# Side-chain changes in an antibody Fv modeled against a Rhizobium HdeA/HdeB chaperone

A binder at this site faces a largely helical surface on which exposed hydrophobic side chains lie close to acidic ones. It has to cover the greasy patches without leaving the carboxylates buried and unpaired. The target is an HdeA/HdeB family chaperone from an unclassified Rhizobium, possibly a single domain of it. All structures here are models, and every binding outcome is a prediction drawn from the modeled interface, not a measurement.

Target: MRKAIATLGFGILMAVSTQSHAEVLDMSTLKCSDTANWSEDEAGLVMFWMHGYYGGKAEDTRVDFDAITAVAGKLSEACAANPEVGLMTALKSVVGE

Starting Fv: VH: DVQLQESGPSLVKPSQTLSLTCSVTGDSPWGFLKSWIRKFPGNRLEYMGYVMFLDITYYNPSLKSRISITRDTSKNQYYLDLNSVTTEDTATYYCANSELEYWGQGTLVTVSA VL: DIVLTQSPATLSVTPGNSVSLSCRASQSVEKYLHWYQQKSHESPRLLIKYASELESGIPSRFRGRGRGTRFRLSINSVETEDFGMYFCQQSLSLPSTFGGGTKLEIK

Computed backbone of the complex, before any changes:
Amino acid sequence: MRKAIATLGFGILMAVSTQSHAEVLDMSTLKCSDTANWSEDEAGLVMFWMHGYYGGKAEDTRVDFDAITAVAGKLSEACAANPEVGLMTALKSVVGE
Amino acid sequence: DVQLQESGPSLVKPSQTLSLTCSVTGDSPWGFLKSWIRKFPGNRLEYMGYVMFLDITYYNPSLKSRISITRDTSKNQYYLDLNSVTTEDTATYYCANSELEYWGQGTLVTVSA
Amino acid sequence: DIVLTQSPATLSVTPGNSVSLSCRASQSVEKYLHWYQQKSHESPRLLIKYASELESGIPSRFRGRGRGTRFRLSINSVETEDFGMYFCQQSLSLPSTFGGGTKLEIK
């Protein structure tokens, strides 16, 4: 019955942790086309990170999941139109710097 | 384009659980939120809730003790369970993407003894 | 919940004439108001998003306007395929809510 929460490290039962030896990913190196095979959870985590990145610039401590999904929809359209554009460039155009 | 299709029983008896499936094709990884909406006889629409990445959910408070929305991303399927149904749950049930831009065709579920 | 009130409930029009449909919110929804068309036995079809943005593929005879609590959908020179139900929907506050609809029918 329990849905698979078994793989991750710490916290309250679900264990995603984060002090593993994971590689550093510089988001500025990704193109829209690099995301084509991502899972929903990978895409969602990137959008969650992006929300924090722009929220931190504005000192906003809230997480707005409706805003996350709205930006993701616009990003999907932008990336479909220009697969070779940088992912961060597409994100900037969608959020309106 | 994104295509959504609802499936499940068209007739459910009172007190049982209504279980529906939304099958999705053509979506991008950025389409990670799916919603359920229902339309009652008389054309009243009700937003029921959503599920998104990491199984984050929202449920309309009017349904909170009875509703469960889940997903299986390996099948691109999203599920609605509504417990303890009554005749007042008779409606056409739709799944939709996050912006409610693309809707499935809808499935009529009748709750009748 | 934010209540959306649509008027009129039914609007009869001769093709070629223009109409305007109203949606009023019980509190401000800013620009987060969207318009849908639903014909018999079909799914809702998004027409206008964020009060005034025409959805891709929707004819330019459809126009939305408004902000805050008062919104209108205009259809210039109604065509026979335009008859059906029209709903407004707000997305500012959860749960998202819908208006009761306006039926557009042939006169």
């Amino acid at each position: 019955m329990r849905k698979a929460i078994a793989t991750l490290g710490f916290g309250i039962l679900m264990a995603v942790s984060t002090q593993s030896h994971a590689e550093v990913l510089d988001m500025s190196t990704l193109k829209c086309s690099d995301t084509a095979n991502w899972s929903e959870d990978e895409a969602g985590l990137v959008m969650f990170w992006m929300h924090g990145y722009y929220g931190g610039k504005a000192e906003d401590t809230r997480v707005d999941f409706d805003a996350i999904t709205a930006v993701a929809g616009k990003l999907s359209e932008a990336c479909a139109a220009n697969p070779e554009v940088g992912l961060m460039t597409a994100l900037k155009s969608v959020v309106g710097e | 384009d994104v295509q959504l299709q609802e499936s499940g029983p068209s007739l459910v008896k009172p007190s049982q659980t209504l279980s529906l499936t939304c099958s999705v094709t053509g979506d991008s990884p950025w389409g990670f939120l799916k919603s359920w909406i229902r339309k009652f006889p008389g054309n009243r629409l009700e937003y029921m809730g959503y599920v998104m990445f990491l199984d984050i959910t929202y449920y309309n408070p009017s349904l909170k003790s009875r509703i469960s929305i889940t997903r299986d991303t390996s099948k691109n399927q999203y599920y609605l369970d509504l417990n303890s149904v009554t005749t007042e749950d008779t409606a056409t049930y739709y799944c939709a993407n996050s912006e409610l831009e693309y809707w499935g065709q809808g499935t009529l579920v009748t709750v009748s003894a | 919940d934010i209540v959306l009130t649509q008027s009129p409930a039914t609007l009869s029009v001769t093709p070629g004439n223009s109409v305007s449909l109203s949606c009023r919110a019980s509190q401000s929804v800013e620009k987060y108001l969207h318009w849908y068309q639903q014909k018999s036995h079909e799914s809702p079809r998004l027409l206008i998003k964020y009060a005034s943005e025409l959805e891709s593929g929707i004819p330019s005879r459809f126009r939305g306007r408004g902000r805050g609590t008062r919104f209108r959908l205009s259809i210039n020179s109604v065509e026979t395929e335009d008859f059906g139900m029209y709903f407004c929907q707000q997305s500012l506050s959860l749960p998202s809510t819908f208006g009761g609809g306006t039926k557009l029918e042939i006169k």

Binder residues carry H: (heavy chain) or L: (light chain), and target residues have no prefix. Numbering is sequential along each chain. Each mutant is made from, and compared with, the best design so far.

## 1. L:Ser91→Arg

L:Ser91→Arg in CDR-L3 gives a predicted gain and is carried forward. The serine has no steady target contact, whereas the arginine packs against Asp66 and forms a salt bridge with it. Pairing this carboxylate probably helps, although heavy-chain contacts also shift.

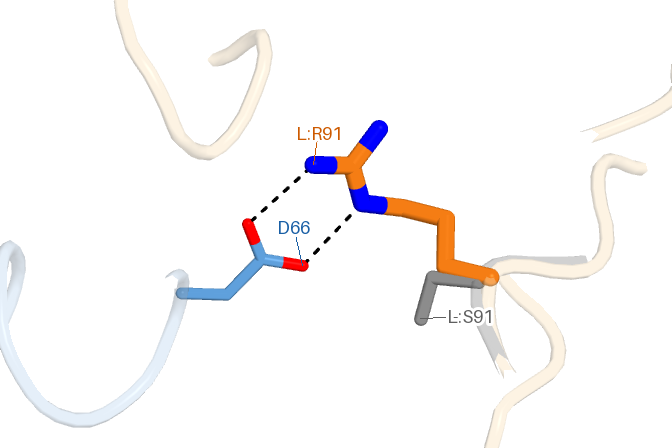
L:Ser91→Arg beside Asp66, with the old binder laid onto the new pose (old side chain gray, new one orange, target blue). The close-ups each come from a single predicted structure, whose polar contacts are dashed; some don't hold up in repeat predictions, and the text doesn't count them.

## 2. H:Leu54→Asp

H:Leu54→Asp in CDR-H2 is predicted to be deleterious and is discarded. The backbone hydrogen bond to Asp41 survives, but the leucine's packing on Asp41 and Leu45 does not. The new carboxylate also sits near Asp41, so repulsion likely adds to the cost.

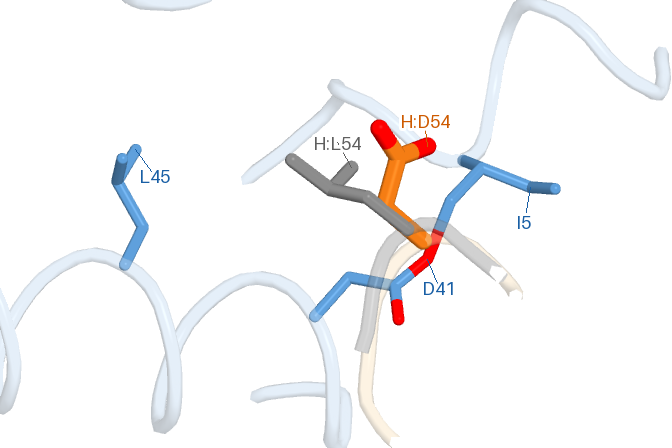
H:Leu54→Asp with Ile5, Asp41 and Leu45.

## 3. H:Leu33→Met

H:Leu33→Met in CDR-H1 is predicted to be neutral, so leucine stays. Both side chains pack on Phe65, which suggests that hydrophobic residues of similar size serve equally well here.

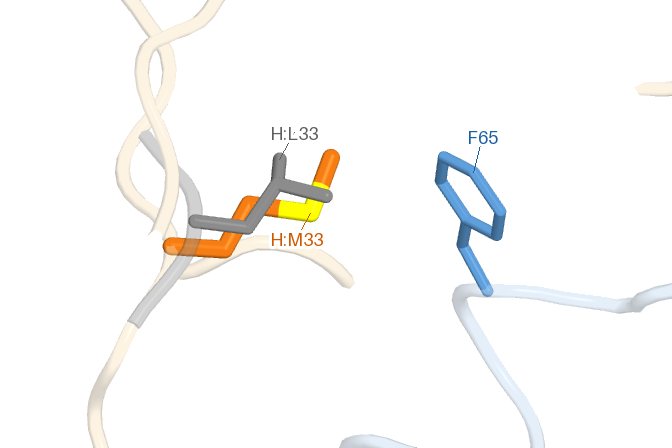
H:Leu33→Met next to Phe65.

## 4. H:Phe32→Lys

With H:Phe32→Lys in CDR-H1, predicted affinity is essentially unchanged, and the change is not kept. The phenylalanine lies across Glu40, Ala43, Gly44, Met47, Phe48 and Thr69. Lysine packs only on Glu40 and adds a backbone hydrogen bond to it. New contacts from H:Ser28 and H:Pro29 may compensate for the lost coverage.

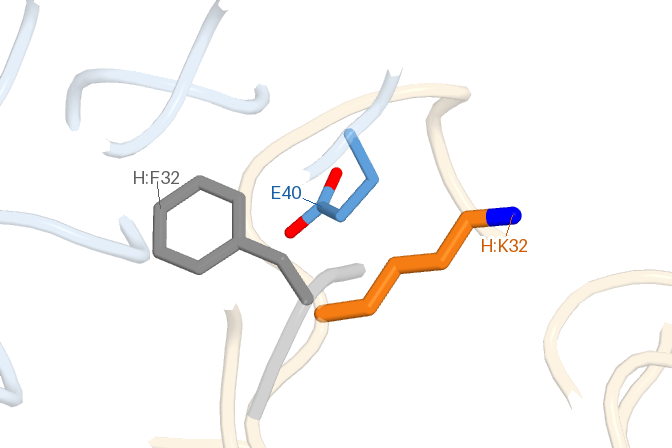
H:Phe32→Lys near Glu40, with the old binder laid onto the new pose.

## 5. H:Trp30→Leu and H:Phe32→Tyr

The CDR-H1 mutant combining H:Trp30→Leu and H:Phe32→Tyr is predicted to bind more weakly and is dropped. Leucine keeps most of the tryptophan's contacts but misses Thr35. Tyrosine hydrogen-bonds to Thr69 and the Phe65 backbone while giving up Glu40, Ala43 and Met47. Reduced packing may outweigh the new bonds, but neither change is tested alone.

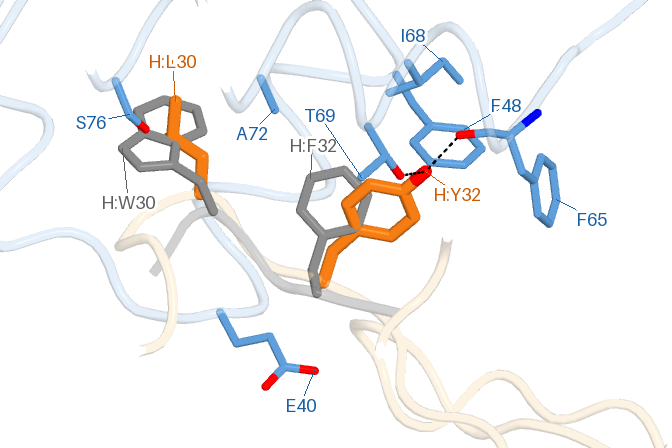
H:Trp30→Leu and H:Phe32→Tyr with Glu40, Phe48, Phe65, Thr69 and Ser76.

## 6. L:Tyr50→Leu

Predicted affinity decreases with L:Tyr50→Leu in CDR-L2, and tyrosine is retained. Its ring packs on Asp64, to which it also hydrogen-bonds. Leucine is shorter, has no hydroxyl and makes no steady contact, which plausibly explains the loss.

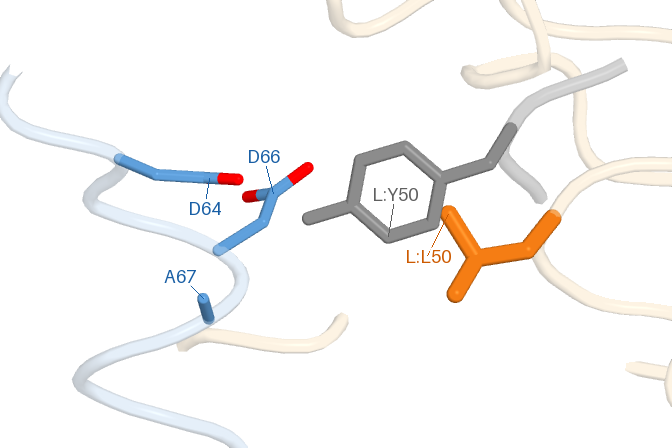
L:Tyr50→Leu with Asp64, Asp66 and Ala67.

## 7. H:Phe32→Thr, L:Glu30→Gln and L:Arg91→Tyr

Together, H:Phe32→Thr, L:Glu30→Gln (CDR-L1) and L:Arg91→Tyr cause a large predicted loss and are rejected. The mutant cannot be placed reliably on the target, so its contacts are unknown. It lacks an aromatic packing residue and the charges that paired with Arg62 and Asp66, but their separate contributions cannot be resolved.

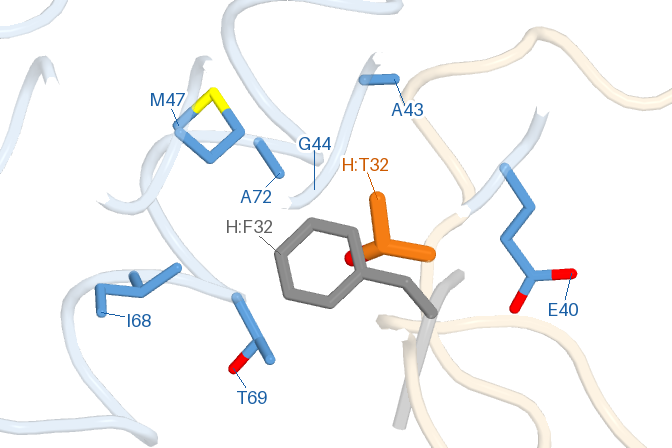
H:Phe32→Thr with Glu40, Ala43, Gly44, Met47, Ile68, Thr69 and Ala72.

## 8. H:Glu99→Ala

H:Glu99→Ala in CDR-H3 makes no appreciable predicted difference and is not adopted. Glutamate packs on Asp66 and Thr69 and hydrogen-bonds to Thr69 and the Ala70 backbone, while alanine only grazes the surface. Those bonds may merely offset the cost of holding a carboxylate near Asp66.

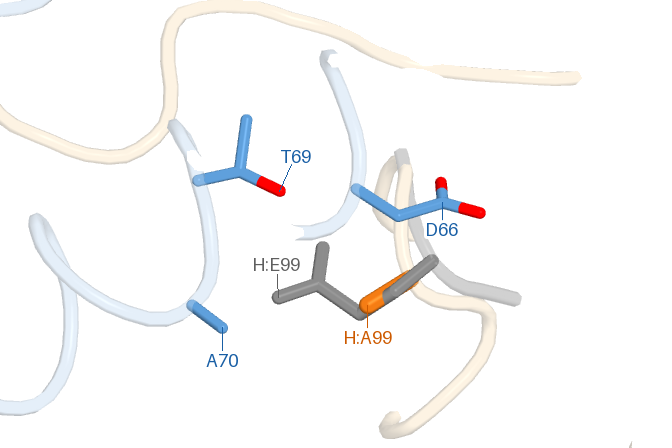
H:Glu99→Ala with Asp66, Thr69 and Ala70.

## 9. H:Trp30→Asn, H:Met52→Tyr and H:Phe53→His

The mutant with H:Trp30→Asn and the CDR-H2 changes H:Met52→Tyr and H:Phe53→His is predicted to bind far more weakly and is set aside. No trustworthy pose emerges. The original residues cover nonpolar surface that includes Trp38, Leu45, Met47, Phe48 and Phe65. More polar replacements probably suit it poorly, though no single change can be blamed.

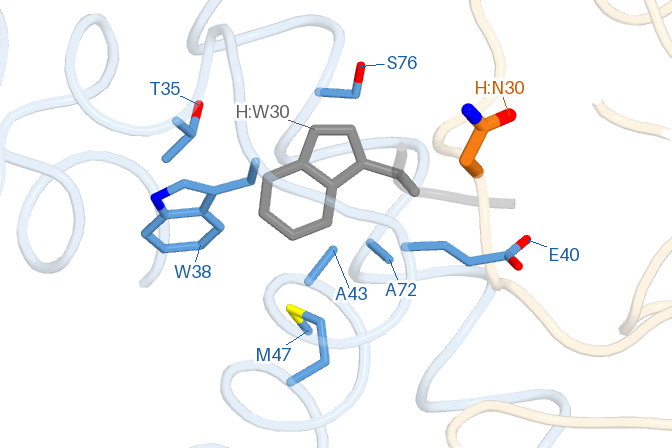
H:Trp30→Asn with Thr35, Trp38, Ala43, Met47, Ala72 and Ser76, the mutant laid onto the earlier design's pose.

## 10. H:Glu99→Leu and L:Glu30→Asp

Pairing H:Glu99→Leu with L:Glu30→Asp is predicted to be beneficial, and this becomes the best design so far. Leucine gives up the glutamate's hydrogen bonds but packs on Asp66 without a like charge, and the shorter L:Asp30 keeps the salt bridge to Arg62. Since alanine at H:99 is predicted to be neutral, charge removal alone seems insufficient. The gain could come from leucine's packing, the aspartate or both.

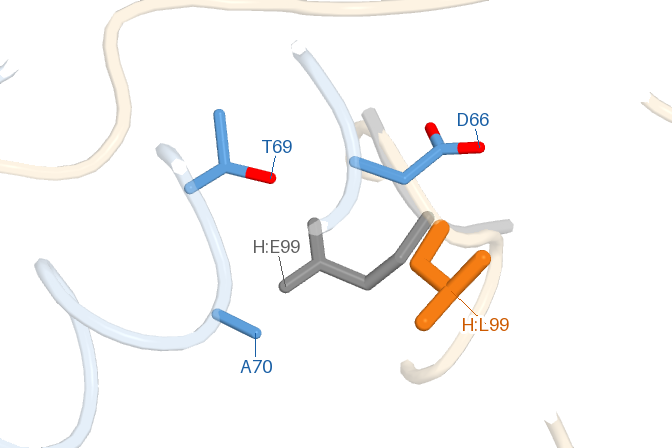
H:Glu99→Leu with Asp66, Thr69 and Ala70.

## 11. H:Leu33→Ser

A predicted loss follows H:Leu33→Ser, which is not kept. Leucine now packs on Thr69, whereas serine only brushes Glu40, and neighboring CDR-H1 residues lose some packing too. Taken with the tolerated methionine, this suggests that the position needs nonpolar bulk.

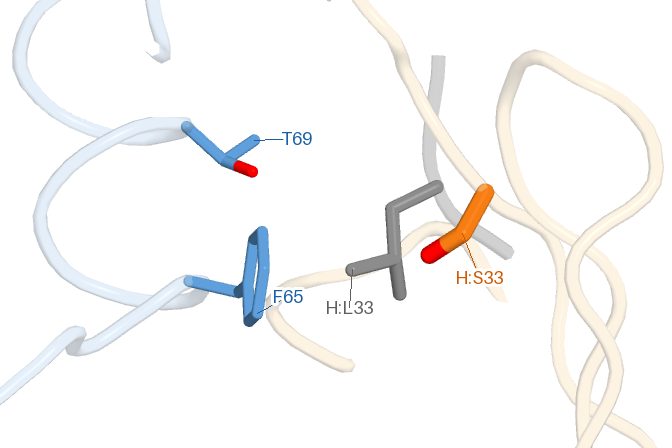
H:Leu33→Ser with Phe65 and Thr69.

## 12. H:Ser28→Asn, H:Gly31→Pro and H:Met52→Leu

Predicted affinity increases with H:Ser28→Asn and H:Gly31→Pro in CDR-H1 plus H:Met52→Leu, and all are carried forward. Asparagine reaches Gly73 where serine had no steady contact, proline packs on Glu40 where glycine scarcely touched it, and leucine preserves the Phe65 contact. Hydrogen bonds appear from the H:Phe32 backbone to Glu40 and from H:Ser98 to Asp66. Proline may also stiffen the loop, but the credit belongs to the set.

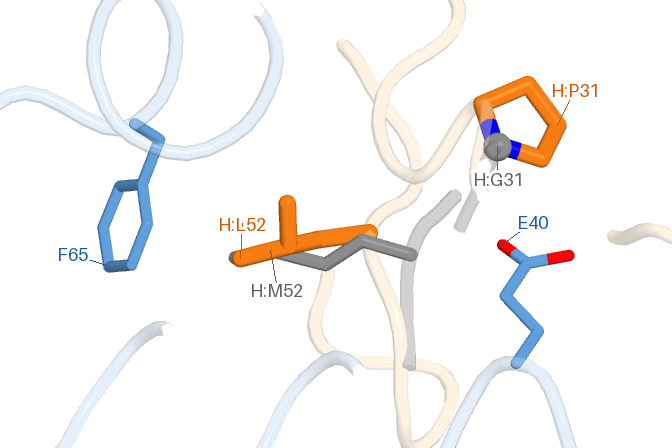
H:Gly31→Pro and H:Met52→Leu with Glu40 and Phe65.

## 13. H:Phe53→Ser, H:Ser98→Ile and L:Tyr32→Ile

H:Phe53→Ser, H:Ser98→Ile (CDR-H3) and L:Tyr32→Ile (CDR-L1) are jointly predicted to be strongly deleterious and are discarded. H:Ser53 trades packing on Gly44 for contact with Phe48 and a hydrogen bond to the Glu40 backbone. H:Ile98 still packs on Thr69 but cannot supply serine's hydrogen bond to Asp66, and L:Ile32 loses the tyrosine's contact with Arg62. H:Pro31 and H:Phe32 also lose contacts to Glu40, so the damage may be spread across the site.

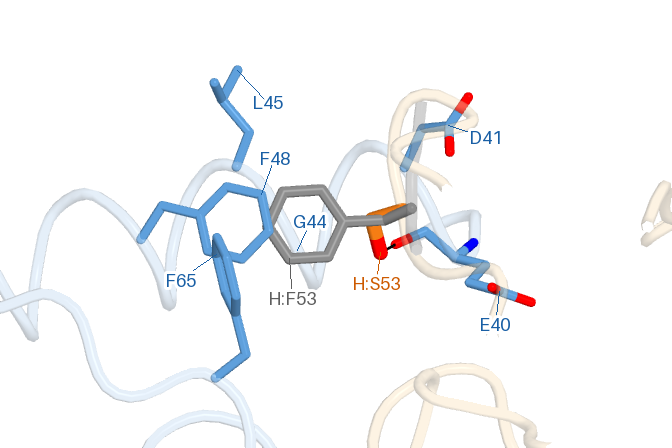
H:Phe53→Ser with Glu40, Asp41, Gly44, Leu45, Phe48 and Phe65.

## 14. H:Lys34→Arg

The H:Lys34→Arg mutant, changed in CDR-H1, is predicted to bind more tightly and becomes the best design so far. Lysine makes no steady contact, but arginine forms a salt bridge with Glu40. The charge is the same, so the longer reach and broader guanidinium group are the likely reason.

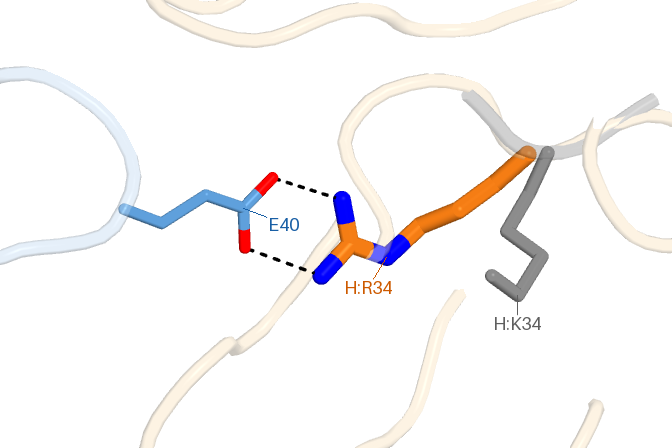
H:Lys34→Arg beside Glu40.

## 15. H:Leu33→Arg and L:Tyr50→Ile

Combining H:Leu33→Arg with L:Tyr50→Ile brings a large predicted loss, and neither is kept. Arginine replaces a now lightly touching leucine and forms a salt bridge with Asp66. However, the H:Ser98 and H:Leu99 hydrogen bonds to Asp66 disappear, as does the bridge from L:Asp30 to Arg62. Isoleucine, like leucine earlier, loses the tyrosine's hold on Asp64. The new ion pair apparently cannot repay these losses.

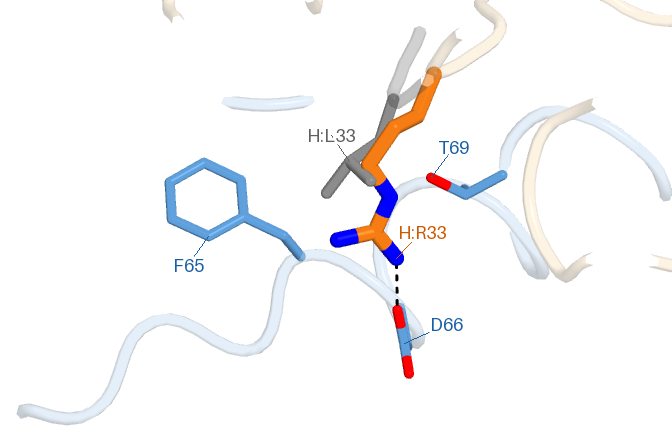
H:Leu33→Arg with Phe65, Asp66 and Thr69.

## 16. H:Pro31→Asp and H:Arg34→Tyr

Predicted affinity decreases sharply with H:Pro31→Asp and H:Arg34→Tyr, and both are rejected. Aspartate packs on Thr69 instead of Glu40, tyrosine makes no steady contact in place of the salt bridge, and the H:Phe32 backbone bond to Glu40 is lost. Disengagement from Glu40, along with a more negative loop, is a plausible cause.

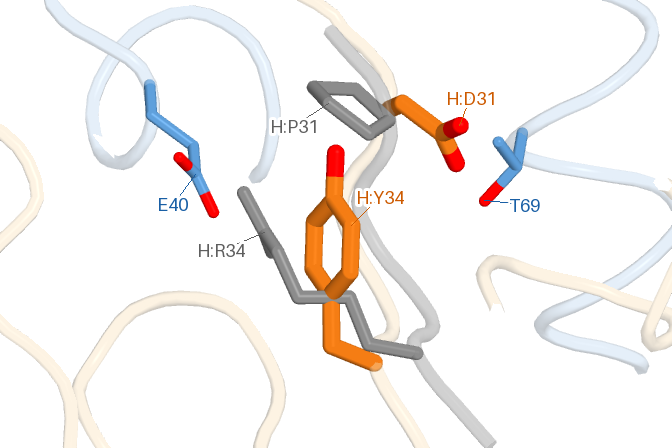
H:Pro31→Asp and H:Arg34→Tyr with Glu40 and Thr69.

## The best design

Mutant 14 is the best overall. It has a confidently modeled interface and is predicted to bind far more tightly than the starting Fv. It carries H:Ser28→Asn, H:Gly31→Pro, H:Lys34→Arg, H:Met52→Leu, H:Glu99→Leu, L:Glu30→Asp and L:Ser91→Arg.

Final Fv: VH: DVQLQESGPSLVKPSQTLSLTCSVTGDNPWPFLRSWIRKFPGNRLEYMGYVLFLDITYYNPSLKSRISITRDTSKNQYYLDLNSVTTEDTATYYCANSLLEYWGQGTLVTVSA VL: DIVLTQSPATLSVTPGNSVSLSCRASQSVDKYLHWYQQKSHESPRLLIKYASELESGIPSRFRGRGRGTRFRLSINSVETEDFGMYFCQQRLSLPSTFGGGTKLEIK

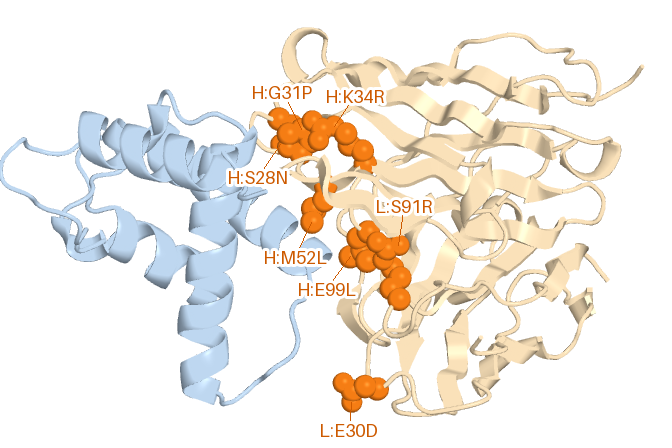
The final complex, with the target pale blue, the binder pale orange and side chains that differ from the start as orange spheres.

## What the target wants from a binder

The predictions favor well-placed partners for the target's charges. Arginine at H:34 pairs with Glu40, and arginine at L:91 with Asp66, each supported by a single change. The unvaried framework residue H:Arg71 bridges Glu40 and Asp41. L:Tyr50 and H:Ser98 supply hydroxyls to Asp64 and Asp66, while an acid at L:30 and the ring of L:Tyr32 meet Arg62.

They also favor nonpolar coverage of the helices. H:Trp30 spans Trp38, Ala43 and Ala72, and H:Phe32 covers Gly44, Met47 and Ile68, although lysine is tolerated there. H:Leu52 and H:Phe53 rest on Phe65, and H:Leu54 on Ile5 and Leu45. H:33 suits leucine or methionine, while H:Pro31 and H:Leu99 belong to favorable combinations.

The predictions disfavor an acid at H:54 beside Asp41, serine at H:33, an aliphatic residue at L:50, and polar replacement of several packing residues at once. An added salt bridge appears to help when the surrounding polar contacts survive.